# Designing a minibinder for a LuxR family regulator

The target is a LuxR family transcriptional regulator from Chitinophagaceae.

Target sequence: MQTTATNRIETSLSSLSPREVEILYWIAEGKGSKEIAATLHLSVHTVQKHTKNIYRKLDVHNKIEALNKTKWLIASLYRNRN

Starting binder sequence: SPLAKLPPKIARAISYTIRRGAIGGPDDAAFGLLDFLDENASKLSPEQQKSVEAVFDRLADEDIDGALALVRELA

Structure prediction before any mutation:
């Protein structure tokens, strides 16, 4: 059980606003800023503002790092259930 | 479709910001422009803000040259 790593990720996610959580979900699904904006009925500017804040709060610098951190979280949570 | 012109000083600062950020890629250019707007949004009318939104759209397409060309056109 990876309690320390899981706690850091859960703490980071709990600092996100509901809108940031929605945007993070679509980033993790591999959508680009234009697709996310269309999906959520936001401007691209607004999506990129949220993305910048999400990356700062997750301590990542780009989409690839965000996807990698998201994959790790999903895999960790799945293994901890068993 | 007619986008509002940008004050020339603002247009030059936006172009500089995009060129600096583009060294790190389109995301860095967009993030730099966000910082510029945080500092300068009160200097722009709602119509001028729509013009900057069009610049963000070009950066979201990873079209740095198109973003810079649009800023130059709107100057």
């Amino acid at each position: 059980m990876q309690t320390t790593a899981t706690n850091r990720i859960e703490t980071s996610l709990s600092s996100l606003s509901p809108r940031e959580v929605e945007i993070l979900y679509w980033i993790a699904e591999g959508k680009g800023s234009k697709e996310i904006a269309a999906t959520l009925h936001l401007s691209v500017h607004t999506v990129q503002k949220h993305t910048k804040n999400i990356y700062r709060k997750l301590d990542v610098h780009n989409k690839i790092e965000a996807l990698n951190k998201t994959k790790w979280l999903i895999a960790s949570l799945y293994r901890n259930r068993n | 479709s007619p986008l509002a012109k940008l004050p020339p000083k603002i247009a030059r600062a936006i172009s500089y910001t995009i060129r600096r950020g583009a060294i790190g890629g389109p995301d860095d250019a967009a993030f730099g422009l966000l910082d510029f707007l945080d500092e300068n949004a009160s200097k722009l009318s709602p119509e001028q803000q729509k013009s900057v939104e069009a610049v963000f759209d070009r950066l979201a397409d990873e079209d740095i040259d198109g973003a810079l060309a649009l800023v130059r056109e709107l100057a």

All structures and outcomes here are computed predictions, untested by experiment.

## Step 1: F56E

How does the binder mutation F56E compare with the starting design?

It probably underperforms, so it is dropped. F56, on binder helix 3, rests against target H45, and with glutamate there the binder cannot be placed reliably. Losing the aromatic ring may leave that histidine poorly covered.

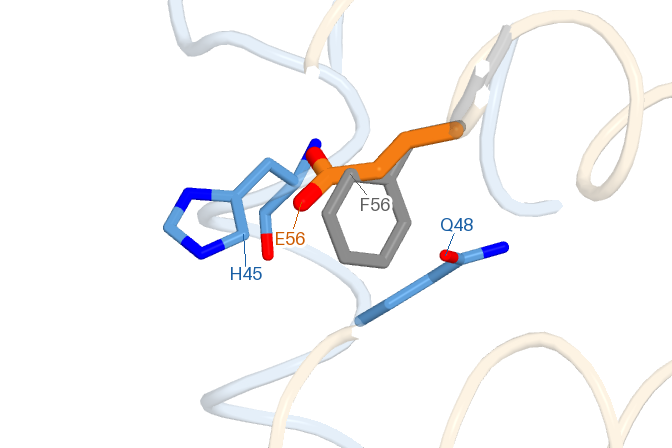
F56E overlaid on the earlier pose, with the old side chain gray, the new one orange, and target H45 and Q48 blue. Here and below, any dashes link polar atoms that lie close in one sampled model; the text counts only contacts that most of the models share.

## Step 2: A60L

What does A60L do to affinity for the target?

It lowers predicted affinity and is set aside. A60, on binder helix 3, grazes target K34, V44 and Q48, while the leucine variant has no dependable binding arrangement. There is probably too little room for a large, branched side chain.

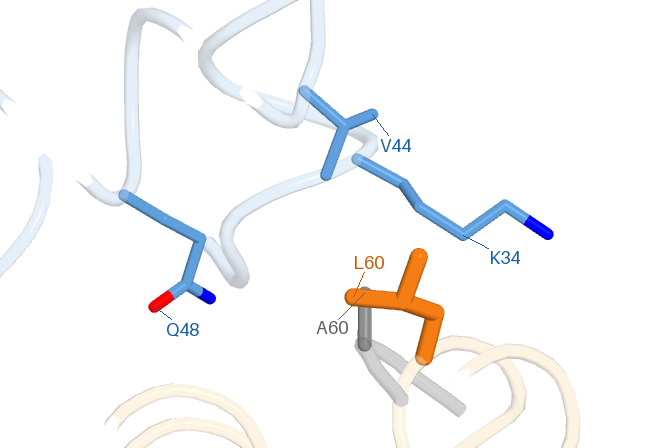
A60L beside target K34, V44 and Q48.

## Step 3: A60G

Would you expect A60G to help the binder engage the target?

Yes, it is predicted to help, and this becomes the best design so far. Glycine keeps alanine's faint contacts with target K34 and V44 and brushes S33 instead of Q48. Together with the leucine result, this suggests that a smaller residue lets helix 3 approach more closely.

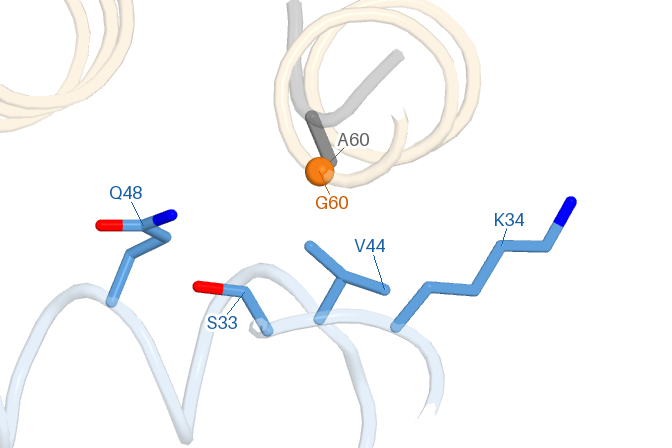
A60G beside target S33, K34, V44 and Q48.

## Step 4: R12A, A30Y, D57E

Do R12A, A30Y and D57E together help or harm binding?

They greatly harm predicted binding, and none is kept. Beforehand, binder R12 on helix 1 has no steady target contact, A30 on helix 2 sits against target Q48, and D57 on helix 3 skims target K34 and V44. The variant gives no reliable complex. Crowding by the bulky tyrosine is plausible, but the mutations are not separated here.

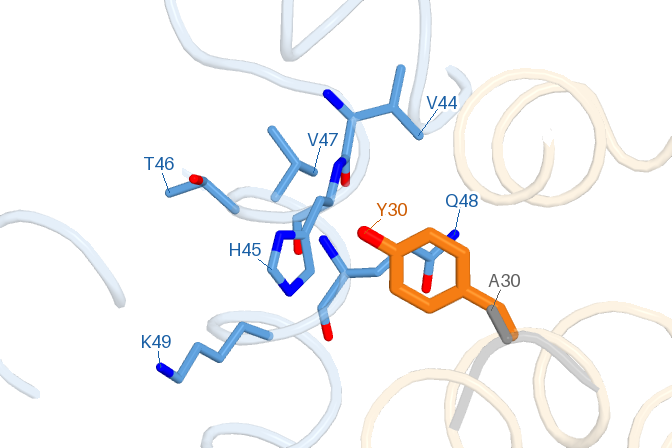
A30Y overlaid on the earlier pose, near target V44 through K49.

## Step 5: D61I

Would the D61I variant be a stronger or a weaker candidate?

Far weaker, by prediction, so D61 stays. This helix 3 aspartate lies against target K34 and forms a salt bridge with it. Isoleucine cannot pair with the lysine's positive charge, which may be why this version of the binder finds no convincing position.

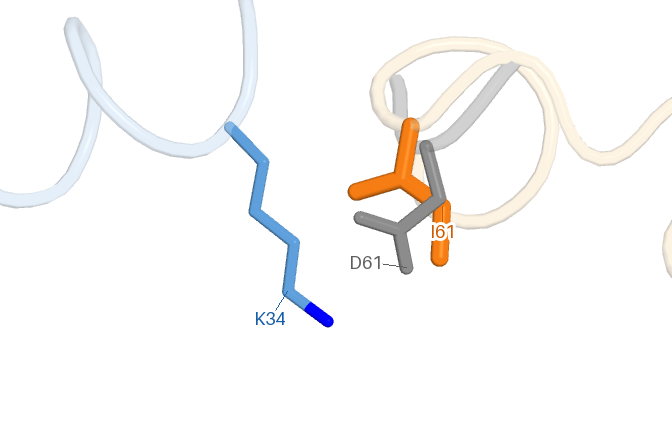
D61I overlaid on the earlier pose, near target K34.

## Step 6: F31D, L37F, E53R

Is there any binding benefit from F31D, L37F and E53R?

None: the set is a large predicted liability and is discarded. On binder helix 2, F31 nestles against target T51, K52 and Y55, and L37 grazes target H45. Binder E53, on helix 3, touches and hydrogen bonds to that histidine. No clear binding mode survives the mutations. Replacing a well-packed ring with a charge is one likely cause, though the others may contribute.

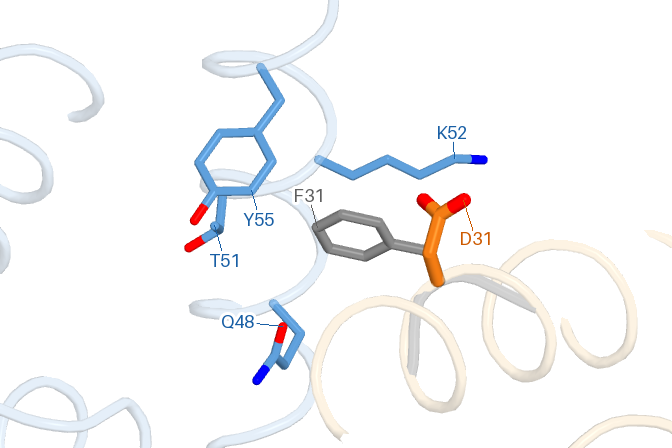
F31D overlaid on the earlier pose, near target Q48, T51, K52 and Y55.

## Step 7: L37E

How does L37E compare with the best design so far?

It probably outperforms it, and is carried forward with A60G. Where leucine only brushes target H45, glutamate makes a hydrogen bond, while binder E53 loses its own bond to that residue. The histidine changes partners, perhaps gaining one that is better positioned.

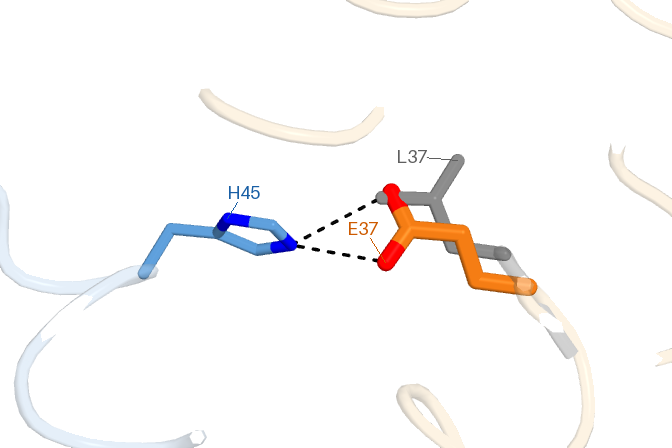
L37E beside target H45.

## Step 8: D28R

What does D28R do to affinity?

It raises predicted affinity and joins the best design so far. Binder position 28, on helix 2, makes only glancing contact with target H61 as either residue. Elsewhere, binder D27 gains a hydrogen bond to target Y55, and binder E53 stops resting against target H45. The benefit may be indirect, with the charge reversal easing repulsion between neighboring aspartates and helping D27 settle.

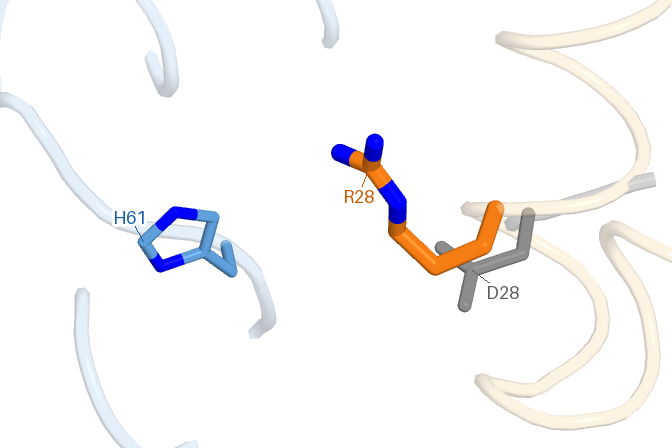
D28R beside target H61.

## Step 9: E53F, F56E, D61I

Would you expect E53F, F56E and D61I to help engagement?

No, predicted engagement is about the same, and the set is not adopted. On binder helix 3, F53 gains a contact with target H45. E56 touches and hydrogen bonds to H45 but loses F56's contacts with target Q48. I61 still meets target K34, without the salt bridge.

Elsewhere, binder D27 settles against target Y55, binder D38 forms a salt bridge with target K49, and binder G60 bonds to target S33 backbone to backbone. Binder L34 loses target K52, and binder E37 loses H45. Gains may offset losses: two mutations that fare badly alone are tolerated in this setting.

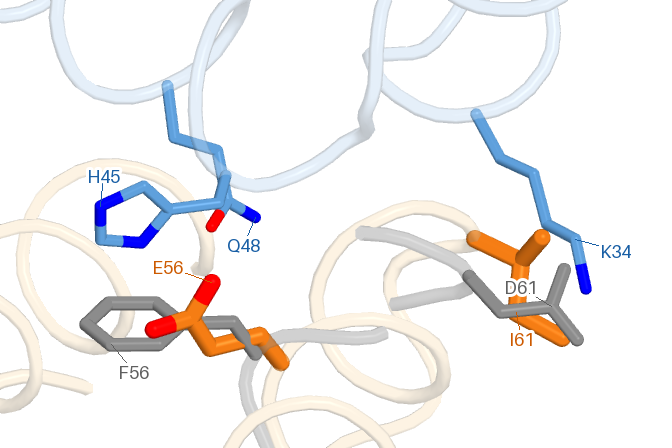
F56E and D61I beside target K34, H45 and Q48.

## Step 10: D57E

Does D57E alone help or harm binding?

Neither, really, in the prediction, so D57 remains. The longer glutamate turns a faint touch on target V44 into fuller contact, but that extra contact seems to add little.

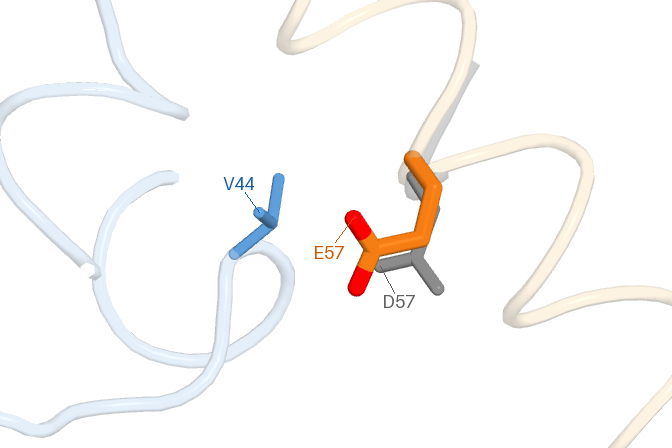
D57E beside target V44.

## Step 11: V52I, F56E, D57E

Would V52I, F56E and D57E make a stronger or a weaker candidate?

A much weaker one is predicted, and it is dropped. Beforehand, on binder helix 3, V52 has no stable target contact, D57 skims target V44, and F56 lies against target H45 and Q48, with a backbone hydrogen bond to Q48. The variant cannot be placed with confidence. Since D57E alone is neutral, suspicion falls on removing the ring at 56 without supplying one at 53, although V52I could also matter.

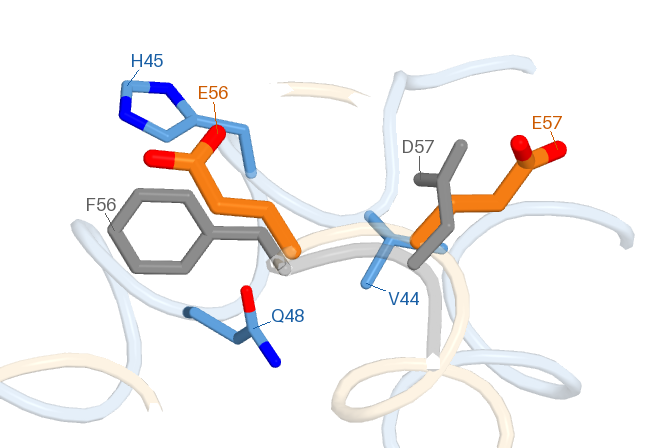
F56E and D57E overlaid on the earlier pose, near target V44, H45 and Q48.

## Step 12: D27F, R28N, F31W

Is there any binding benefit from D27F, R28N and F31W?

No, these helix 2 mutations are a predicted liability and are left behind. F27 trades the hydrogen bond to target Y55 for packing against target Q48, T51, K52 and Y55. N28 loses the light touch on target H61. W31 keeps target K52 and Y55, gives up T51, and reaches R56 and H61.

Binder D38 gains a salt bridge to target K52, but binder L34 and E37 no longer lean on target H45. The new contacts may not repay the losses at H45 and the missing Y55 bond.

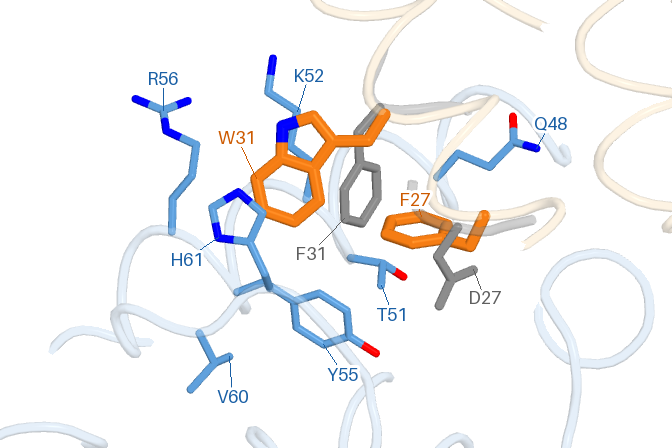
F31W and D27F among target residues including T51, K52, Y55, R56 and H61.

## Step 13: E53F, F56E, L59I

How do E53F, F56E and L59I compare with the best design so far?

The variant probably outperforms it, and all three helix 3 mutations are kept. F53 covers target H45, where E53 has no steady contact. E56 adds a hydrogen bond to H45 while still touching it, and retains the backbone bond to target Q48, though not the packing. Position 59 grazes Q48 before and after.

Binder D27 and D57 gain packing against target Y55 and V44, respectively, while binder L34 loses target K52 and binder E37 loses H45. The ring at 53 may free position 56 for a polar role, but no single mutation can take the credit.

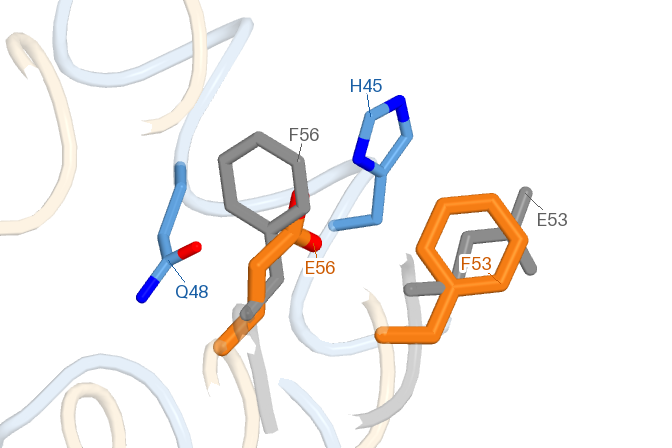
F56E and E53F beside target H45 and Q48.

## Step 14: D38L, D61E, E62K

What do D38L, D61E and E62K do to affinity?

They sharply lower predicted affinity and are rejected. Beforehand, binder D38 on helix 2 brushes target K49, binder D61 rests against target K34, and binder E62, in a loop, forms a salt bridge with target K63. Afterward there is no trustworthy complex. Removing negative charges and adding a positive one probably suits these lysines poorly, though the individual effects are unknown.

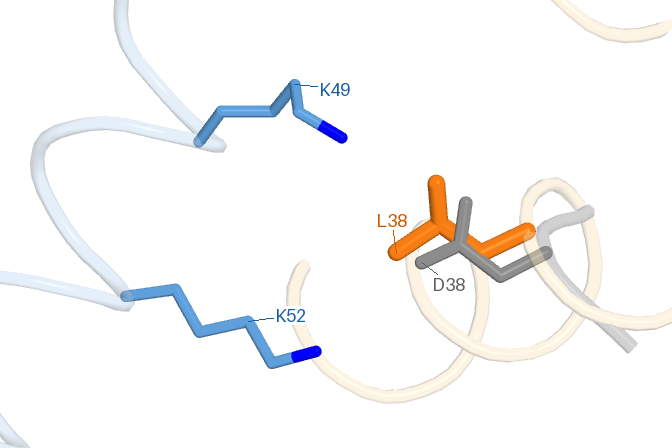
D38L overlaid on the earlier pose, near target K49 and K52.

## Step 15: D27S, L34F, E56L

Would you expect D27S, L34F and E56L to help engagement?

No, they are expected to hinder it severely and are not kept. Binder D27 and E56 hydrogen bond to target Y55 and H45, respectively, and L34 on helix 2 fits against target H45, Q48 and K49. The variant has no well-defined placement. Serine may be too short, phenylalanine too bulky, or leucine's inability to form side-chain hydrogen bonds too costly.

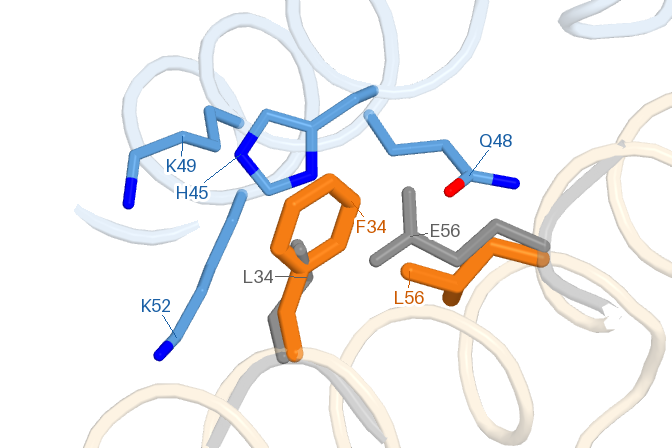
L34F and E56L overlaid on the earlier pose, near target H45, Q48, K49 and K52.

## Step 16: F31E

Does F31E help or harm binding?

It badly harms predicted binding, so F31 stays. The ring lies across target T51, K52 and Y55, whereas glutamate yields no reliable arrangement. Despite the nearby lysine, this patch appears to favor a broad nonpolar surface over a negative charge.

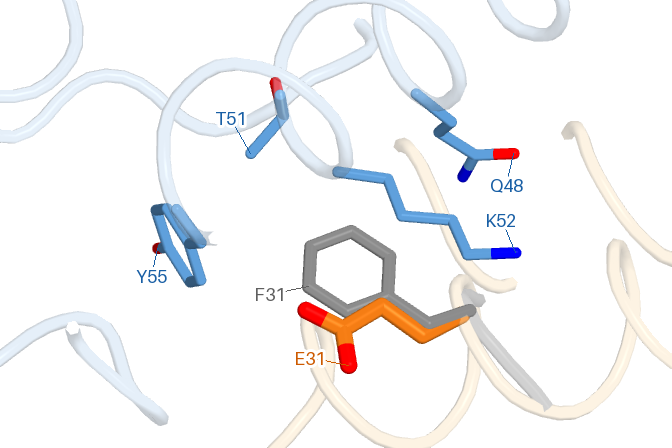
F31E overlaid on the earlier pose, near target Q48, T51, K52 and Y55.

## Step 17: L34Q, E56D, D57S

Would L34Q, E56D and D57S make a stronger or a weaker candidate?

Far weaker, the prediction suggests, and the best design so far stands. In it, binder L34 contacts target H45, Q48 and K49, binder E56 bonds to H45 and Q48, and binder D57 meets target V44. The variant's position is uncertain. A polar residue at 34 and shorter side chains at 56 and 57 could each loosen the fit.

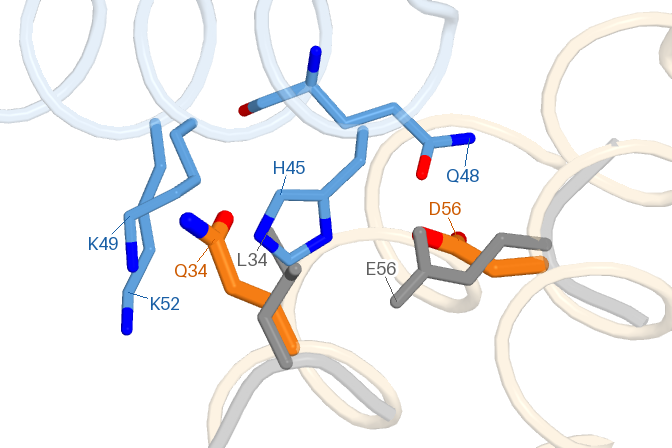
L34Q and E56D overlaid on the earlier pose, near target H45, Q48, K49 and K52.

## What this target wants from a binder

The best design overall comes from step 13 and carries D28R, L37E, E53F, F56E, L59I and A60G. It is predicted to be far better than the start, with a confidently modelled interface.

Final binder sequence: SPLAKLPPKIARAISYTIRRGAIGGPDRAAFGLLDFEDENASKLSPEQQKSVFAVEDRIGDEDIDGALALVRELA

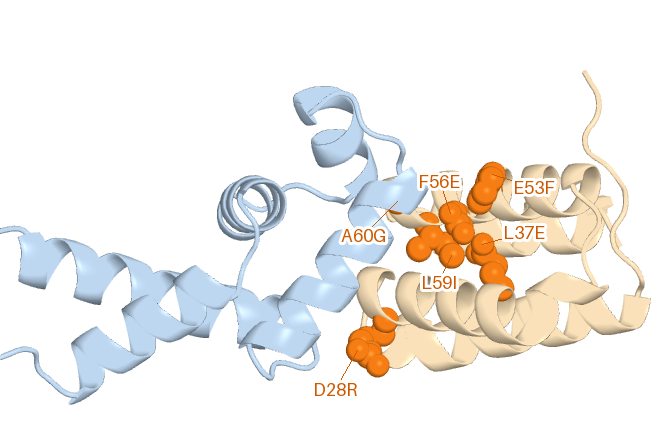
The final complex, with the target pale blue, the binder pale orange, and side chains that differ from the start as orange spheres.

On binder helix 2, the predictions favor a nonpolar center: F31 against target T51, K52 and Y55, L34 against target H45, Q48 and K49, and a small A30 against Q48. Acidic residues flank it, with D27 hydrogen bonding to target Y55 and D35 forming a salt bridge with target K52. Binder R28 and E37 each help when introduced, although neither is a main contact in the final complex.

On helix 3, they favor an aromatic ring beside target H45, best supplied by F53 with a hydrogen-bonding E56 alongside. Binder D57 meets target V44, where glutamate does about as well. Glycine suits position 60, whose backbone bonds to those of target S33 and K34. Acidic D61 and the loop residue E62 face target K34 and K63, respectively.

The predictions argue against a negative charge at binder position 31, bulk at 60, and glutamate at 56 without a ring at 53. Losing the charge at 61 can be costly, depending on the rest of the design. With less certainty, because the mutations come in groups, they also discourage enlarging 30, replacing L34, and stripping away the acids that face the target's lysines.